# A nanobody against a RidA family protein

The starting design is a nanobody (VHH) modelled against a RidA family protein from Actinomycetota.

Target: MNEIVVPAGIAPPAANYALGVVTTEATRWLHTAGVVATRPDGSVPPSIEEQARTVWNNVGAILEAAAMPIASVVNVTTYVVAGVHLAPVMAARDRFMDGHLAASTLVVVPALARPDWLVEISLVAAR

Starting nanobody: EVQLVESGGGLVQPGGSLRLSCAASGFTSDSEYDYWVRQAPGKGLEWVSEINTKDGDTKYPDSVKGRFTISRDNAKNTLYLQMNSLRPEDTAVYYCAKLVILPSGHVQEYRGQGTLVTVSS

Co-folded model of the target and the binder:
Amino acid sequence: MNEIVVPAGIAPPAANYALGVVTTEATRWLHTAGVVATRPDGSVPPSIEEQARTVWNNVGAILEAAAMPIASVVNVTTYVVAGVHLAPVMAARDRFMDGHLAASTLVVVPALARPDWLVEISLVAAR
Amino acid sequence: EVQLVESGGGLVQPGGSLRLSCAASGFTSDSEYDYWVRQAPGKGLEWVSEINTKDGDTKYPDSVKGRFTISRDNAKNTLYLQMNSLRPEDTAVYYCAKLVILPSGHVQEYRGQGTLVTVSS
């Protein structure tokens, strides 16, 4: 069972995420690799909007293959290259999550492993 | 103490305009990104504008593109949202937010208390 924590005395989230998620009695865990915006043919879209959508499509394929529903996602870590607009990245997450809130970390980095990669996401799901 | 205080909300007729302001104080470093989010009754947060504070580049979702304009006045330490051609679906509490990037690369998020915009005849 996954429960959102709403602490008193700290600033509320500025986006659609939970400050914490408590998991109890989980019997199935999924930890993804860092997922980037590579299409099946190996290409990477040029824009941050397209890359964010593609990353979440790839994440969705992993969740489906693992039989883990969106509601089981407990933690999302997002890496974004400096200078890239963040709002489209957060919007892509929010559209994919469809009202589900997970713990979330967004980190801005100088570069990812390839210069054409603008965003990389890993997550943890538990059910 | 870090503070973000929104103002300028109110009741406006469809097709009207409002300008929201967000006064910032207590920050020890400049933000990397400033943005506005809104929350309509019973809905989640929806971003409506973002500005990169280093180069001034702006971005908007399709729902408000061409109607809303984000801007900054660095001398007054104030963020603005100009809203034109307002529609009933723009009714929401509007929050300003600032994202400060730490030397480690982590992002600190700060959000104000919000100001209500009601678009109704």
């Amino acid at each position: 069972m996954n429960e959102i924590v709403v602490p008193a005395g700290i600033a509320p989230p500025a986006a659609n995420y939970a400050l914490g998620v408590v998991t109890t009695e989980a019997t199935r865990w999924l930890h993804t690799a860092g997922v980037v915006a590579t299409r099946p043919d190996g290409s990477v879209p040029p824009s941050i909007e397209e890359q964010a959508r593609t990353v979440w499509n790839n994440v969705g394929a992993i969740l489906e293959a693992a039989a883990m529903p969106i509601a089981s996602v407990v933690n999302v870590t997002t890496y974004v290259v400096a200078g890239v607009h963040l709002a489209p990245v957060m919007a892509a997450r929010d559209r994919f999550m469809d009202g589900h809130l997970a713990a979330s970390t967004l980190v801005v980095v100088p570069a990812l492993a390839r210069p054409d990669w603008l965003v990389e996401i890993s997550l943890v799901a538990a059910r | 103490e870090v503070q973000l205080v929104e103002s300028g909300g109110g009741l406006v007729q469809p097709g009207g305009s409002l300008r929201l302001s967000c006064a910032a104080s207590g920050f020890t470093s400049d933000s990397e990104y400033d943005y506005w989010v809104r929350q309509a009754p019973g809905k989640g947060l929806e971003w409506v504008s973002e500005i990169n504070t280093k180069d001034g580049d702006t971005k908007y979702p399709d729902s408000v593109k061409g109607r809303f304009t984000i801007s900054r006045d660095n001398a007054k330490n104030t963020l603005y949202l100009q809203m034109n051609s307002l529609r009933p679906e723009d009714t929401a509490v509007y929050y300003c937010a600032k994202l400060v990037i730490l030397p480690s690369g982590h992002v600190q998020e700060y959000r104000g208390q919000g100001t209500l915009v009601t678009v109704s005849s």

The nanobody's CDR1, CDR2 and framework W47 sit against a loop and helix spanning target G83 to A91. CDR3 runs along the target strand at L106 to V108, while binder L45, E109 and R111 meet the target's P12 to Y17 segment. Numbering is sequential along each chain and follows no antibody scheme.

All structures and binding effects are predictions, and experiments might show otherwise.

## 1. E50Q

Binder E50, in CDR2, hydrogen-bonds to target H85 and the backbone of target L86 and A87. Swapping it for glutamine is predicted to diminish binding. The mutant has no reliable pose, but a neutral amide may suit these hydrogen-bond donors less than a carboxylate does.

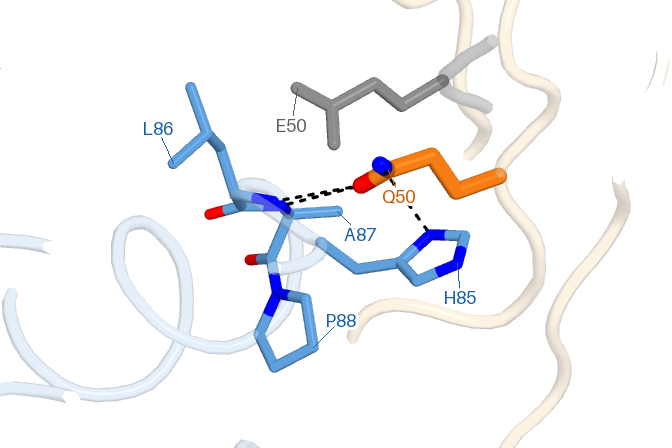
E50Q near target H85, L86, A87 and P88, with the old side chain gray, the new one orange and target residues blue. Dashes in these pictures mark polar contacts in a single prediction; the discussion ignores those that don't recur across predictions.

## 2. G105W

In CDR3, G105 forms a backbone hydrogen bond with target V108. With tryptophan here, predicted affinity is lower. The binder cannot be placed with confidence, so crowding by the large ring is only a guess.

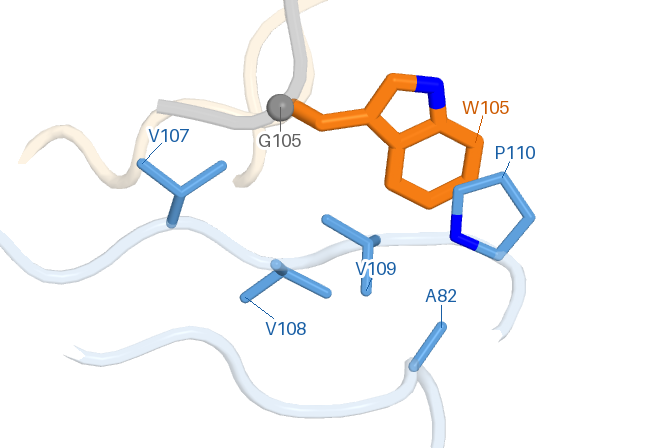
G105W beside target A82 and V107 to P110.

## 3. Y35H

Y35 in CDR1 rests against target M90. Histidine is strongly favored by the calculation, and this mutant becomes the baseline. H35 contacts target A87 instead, and binder K59 loses touch with target P88. The smaller ring may fit more easily against the helix.

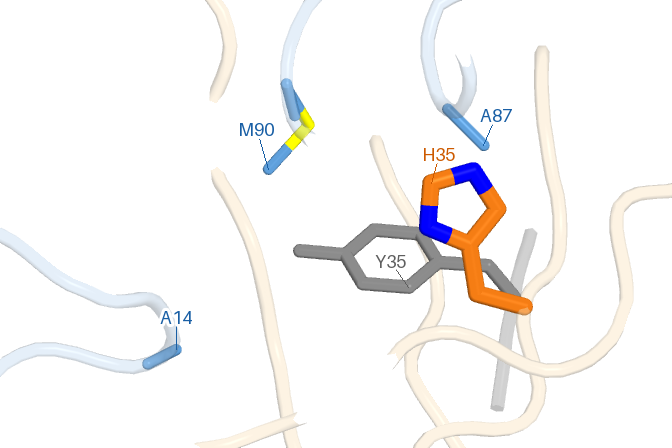
Y35H with target A14, A87 and M90.

## 4. E50Y

Tyrosine replaces the CDR2 glutamate that hydrogen-bonds to target H85, L86 and A87. Predicted affinity falls sharply. No dependable pose emerges, though a bulky neutral ring probably cannot reproduce those bonds at the start of the helix.

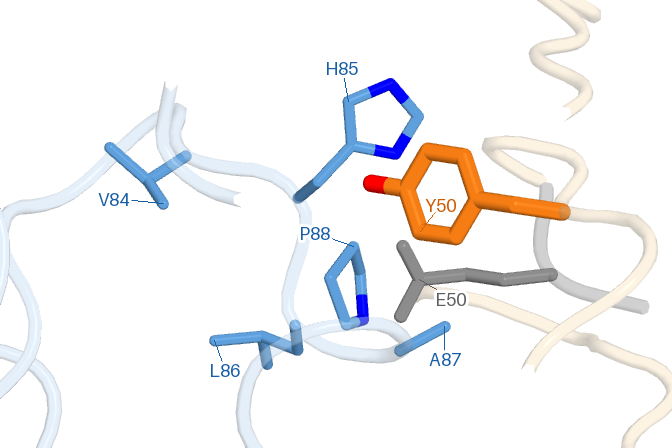
E50Y against target V84 to P88.

## 5. K54Y

K54 in CDR2 has no consistent contact with the target. Mutation to tyrosine leaves predicted affinity about the same, and the baseline stays. Y54 reaches target G83 and binder L45 picks up target A14, but these contacts apparently add little.

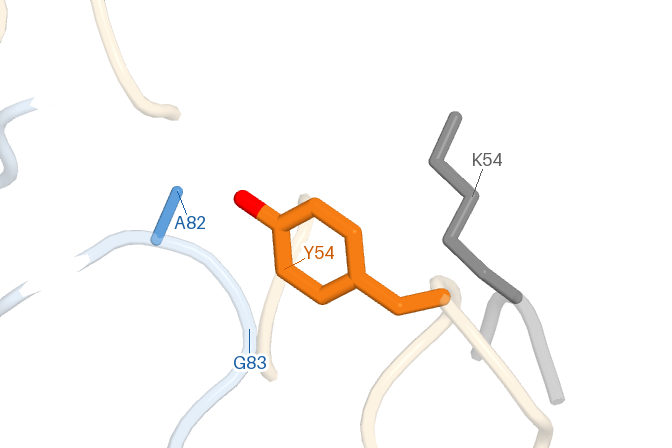
K54Y near target A82 and G83.

## 6. G105V

Valine replaces the CDR3 glycine whose backbone pairs with target V108. The calculation disfavors it. The hydrogen bond survives and V105 adds contact with target V107, so the contacts do not explain the loss. Branching close to the backbone may strain the loop.

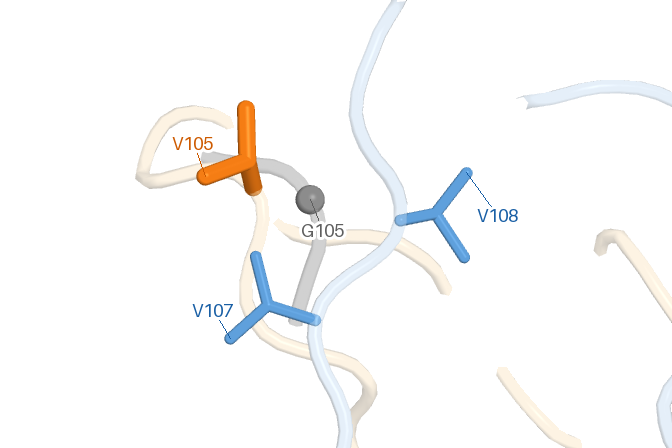
G105V beside target V107 and V108.

## 7. E109G

E109 in CDR3 lies against target A14. Removing its side chain is predicted to boost binding, and the mutation joins the baseline. G109 only grazes target A14, while binder V107 gains a backbone hydrogen bond with target L106. Extra room or flexibility may let CDR3 pair better with the strand.

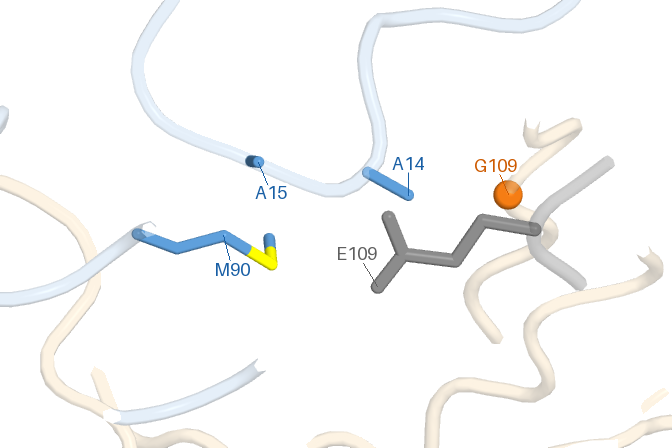
E109G with target A14, A15 and M90.

## 8. Y33L

Y33 in CDR1 touches target V84 and L86 and hydrogen-bonds to the V84 backbone. Predicted affinity is much lower with leucine. L33 keeps only the contact with target L86, which binder L99 now also meets, and binder H35 loses target A87. Both the tyrosine's reach and its hydroxyl probably matter.

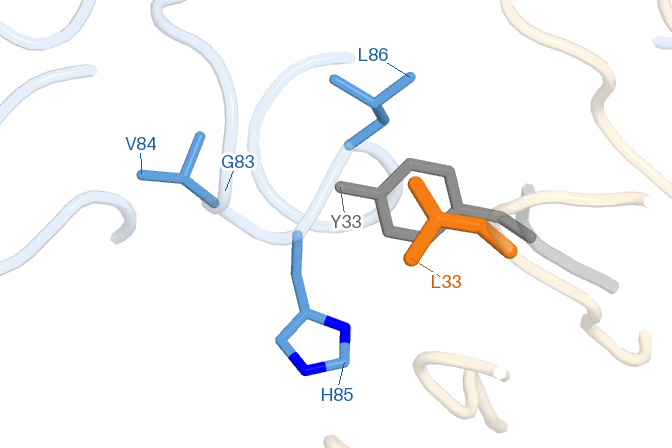
Y33L against target G83 to L86.

## 9. K59L

K59 in CDR2 forms a salt bridge with target E49 and leans on target H85. Predicted affinity rises with leucine, which is carried forward. L59 gives up the salt bridge and sits against target H85 and P88. Nonpolar contact with these rings seems worth more than the charge pair.

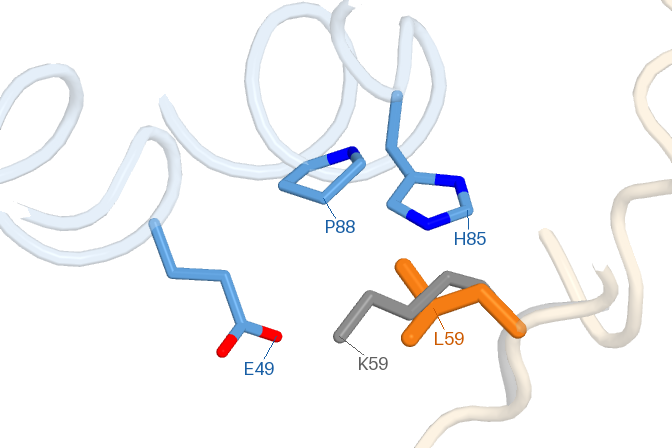
K59L with target E49, H85 and P88.

## 10. E50Y

This mutation returns on the updated baseline, where E50 still bonds to target H85, L86 and A87. It is heavily disfavored by the calculation. Y50 lies against target A87 and M90 without those bonds, and the interface shifts. Binder Y33 gains bonds to the backbone of target H85 and L86, but binder H35 and W47 leave target A87, and binder D57 loses its bond to target H85. The glutamate appears to hold this region in register.

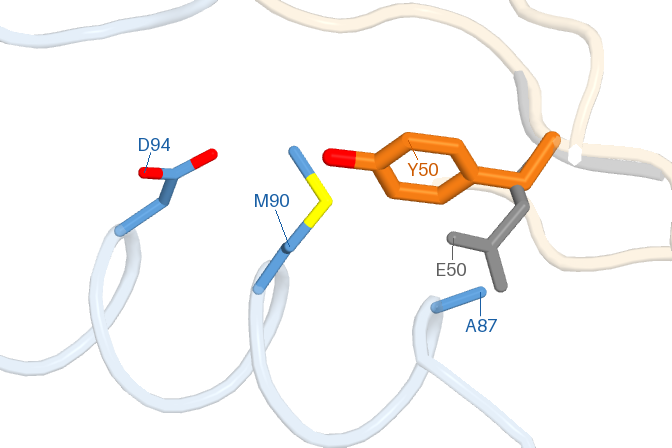
E50Y near target A87, M90 and D94, with the old binder overlaid on the new pose.

## 11. Y110A

Y110 in CDR3 makes only glancing contact with target A14. Trimming it to alanine is predicted to diminish binding. A110 keeps the same faint contact, so the interface offers no explanation. The ring may support the nanobody's own loop.

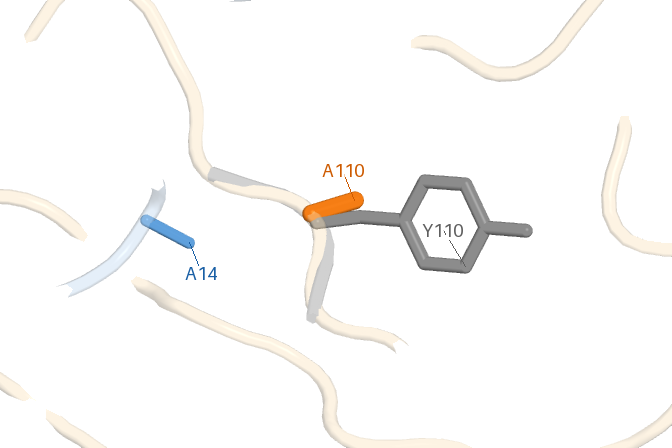
Y110A near target A14.

## 12. G105K

Lysine takes the place of G105, the CDR3 backbone partner of target V108. Predicted affinity is essentially unchanged, and the baseline keeps glycine. K105 preserves the hydrogen bond and adds no contact. A flexible, unbranched chain may be easier to accommodate than valine or tryptophan.

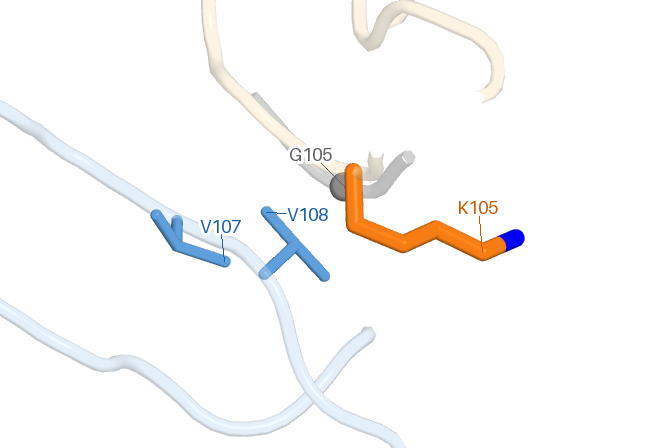
G105K beside target V107 and V108.

## 13. G109F

G109 in CDR3 just brushes target A14. With phenylalanine, predicted affinity falls. F109 touches target A14, M90 and L106, so added contact alone is not enough. The loop may need the freedom that glycine gives it.

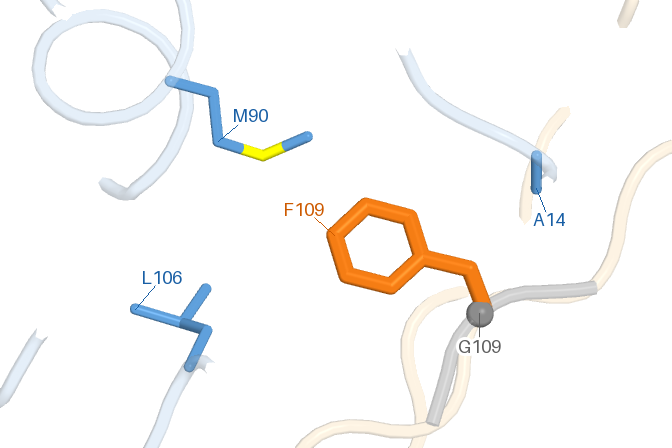
G109F among target A14, M90 and L106.

## 14. L99V

L99 in CDR3 only just reaches target L86 and M90. The shorter valine is disfavored by the calculation. V99 and binder E50 both settle against target L86, but binder H35 loses target A87. Valine may leave the space toward target M90 unfilled.

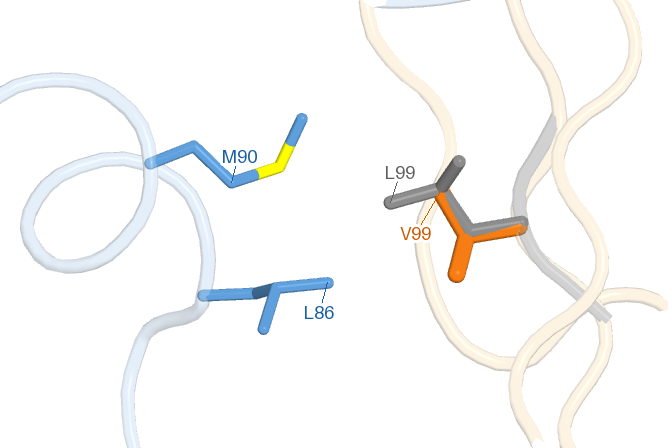
L99V with target L86 and M90.

## 15. E50F

Phenylalanine replaces E50, the CDR2 hydrogen-bond partner of target H85, L86 and A87. Predicted affinity is far lower. F50 rests on target L86 and A87, binder V107 gains contact with target L86, and binder H35 loses target A87. Nonpolar packing apparently cannot make up for the missing hydrogen bonds.

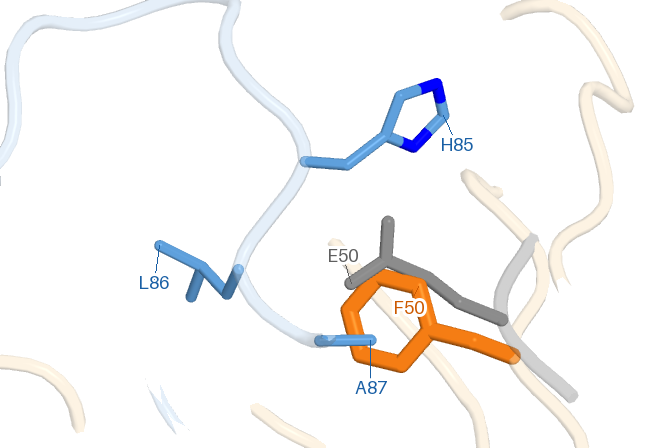
E50F against target H85, L86 and A87.

## 16. E50D

Aspartate keeps the charge of E50, which bonds to target H85 and the adjoining backbone, on a chain one carbon shorter. The mutation is predicted to diminish binding greatly. D50 still bonds to target H85 but no longer to the backbone of target L86 and A87. Binder Y33, L45 and L99 gain contact with target H85, N16 and L86 respectively, without offsetting the loss. Reach seems to matter as well as charge.

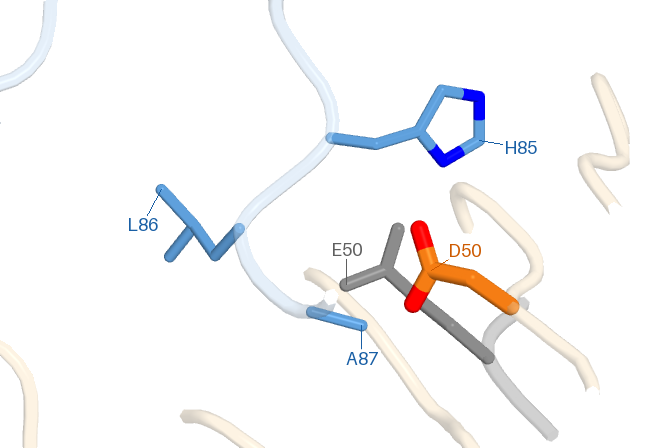
E50D against target H85, L86 and A87.

## 17. L99F

Phenylalanine replaces the CDR3 leucine that skims target L86 and M90. Predicted affinity is higher, and this mutant becomes the baseline. F99 packs against target A14, L86 and M90, and binder E50 gains contact with target L86. The ring likely fills a gap that leucine and valine leave open.

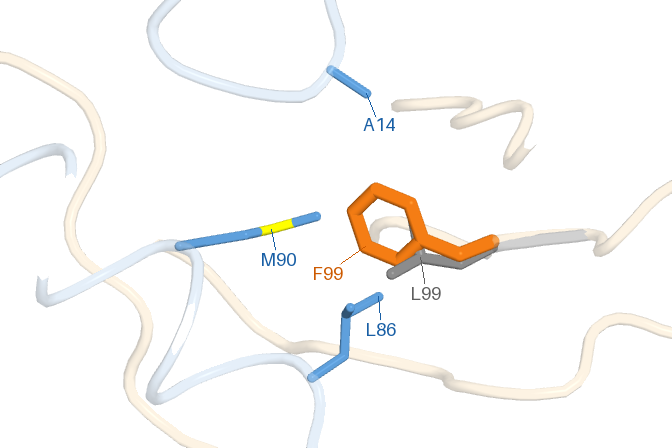
L99F among target A14, L86 and M90.

## 18. G109L

G109, in CDR3 and scarcely touching target A14, becomes leucine. Predicted affinity falls. L109 contacts target A14 and binder Y33 gains a bond to the target G83 backbone. However, binder H106 leaves target V107, and binder V107 loses its backbone bond to target L106. A bulky side chain here may disturb the strand pairing.

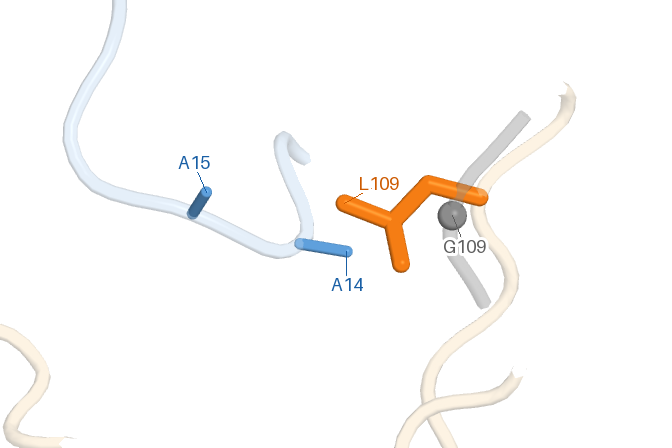
G109L near target A14 and A15.

## The final design

The best design carries Y35H/K59L/L99F/E109G. Its predicted affinity is far higher than that of the starting nanobody, and its interface is modelled with confidence.

Final nanobody: EVQLVESGGGLVQPGGSLRLSCAASGFTSDSEYDHWVRQAPGKGLEWVSEINTKDGDTLYPDSVKGRFTISRDNAKNTLYLQMNSLRPEDTAVYYCAKFVILPSGHVQGYRGQGTLVTVSS

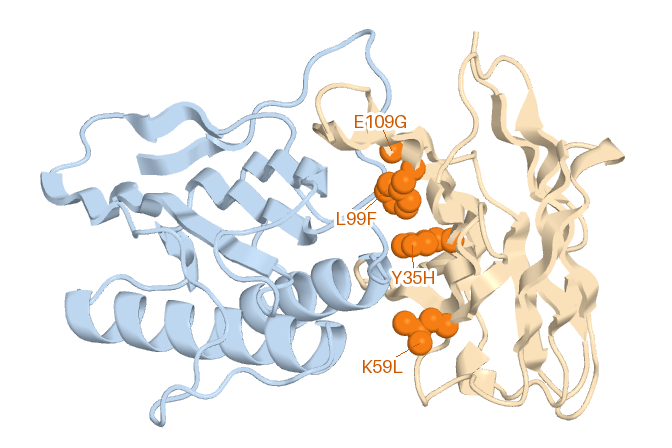
The final complex, with the target pale blue, the binder pale orange and mutated side chains as orange spheres.

## What this target wants

The predictions favor a precise polar anchor where the target helix begins. Binder E50 has the charge and length to engage target H85 and the backbone of target L86 and A87, while binder Y33 holds the target V84 backbone. Around them, the calculation prefers a compact histidine at binder position 35 against target A87, leucine at 59 against target H85 and P88, and phenylalanine at 99 between target A14, L86 and M90.

Along the target strand, the predictions favor backbone pairing of CDR3 with target L106 and V108. Glycine is the best residue tried at binder position 109, and either glycine or lysine serves at 105.

In these predictions, the binder mutations most worth avoiding are aromatic residues or aspartate at 50 and leucine at 33. Glutamine at 50, valine at 99, valine or tryptophan at 105, large side chains at 109 and alanine at 110 are also disfavored, even where they add contacts.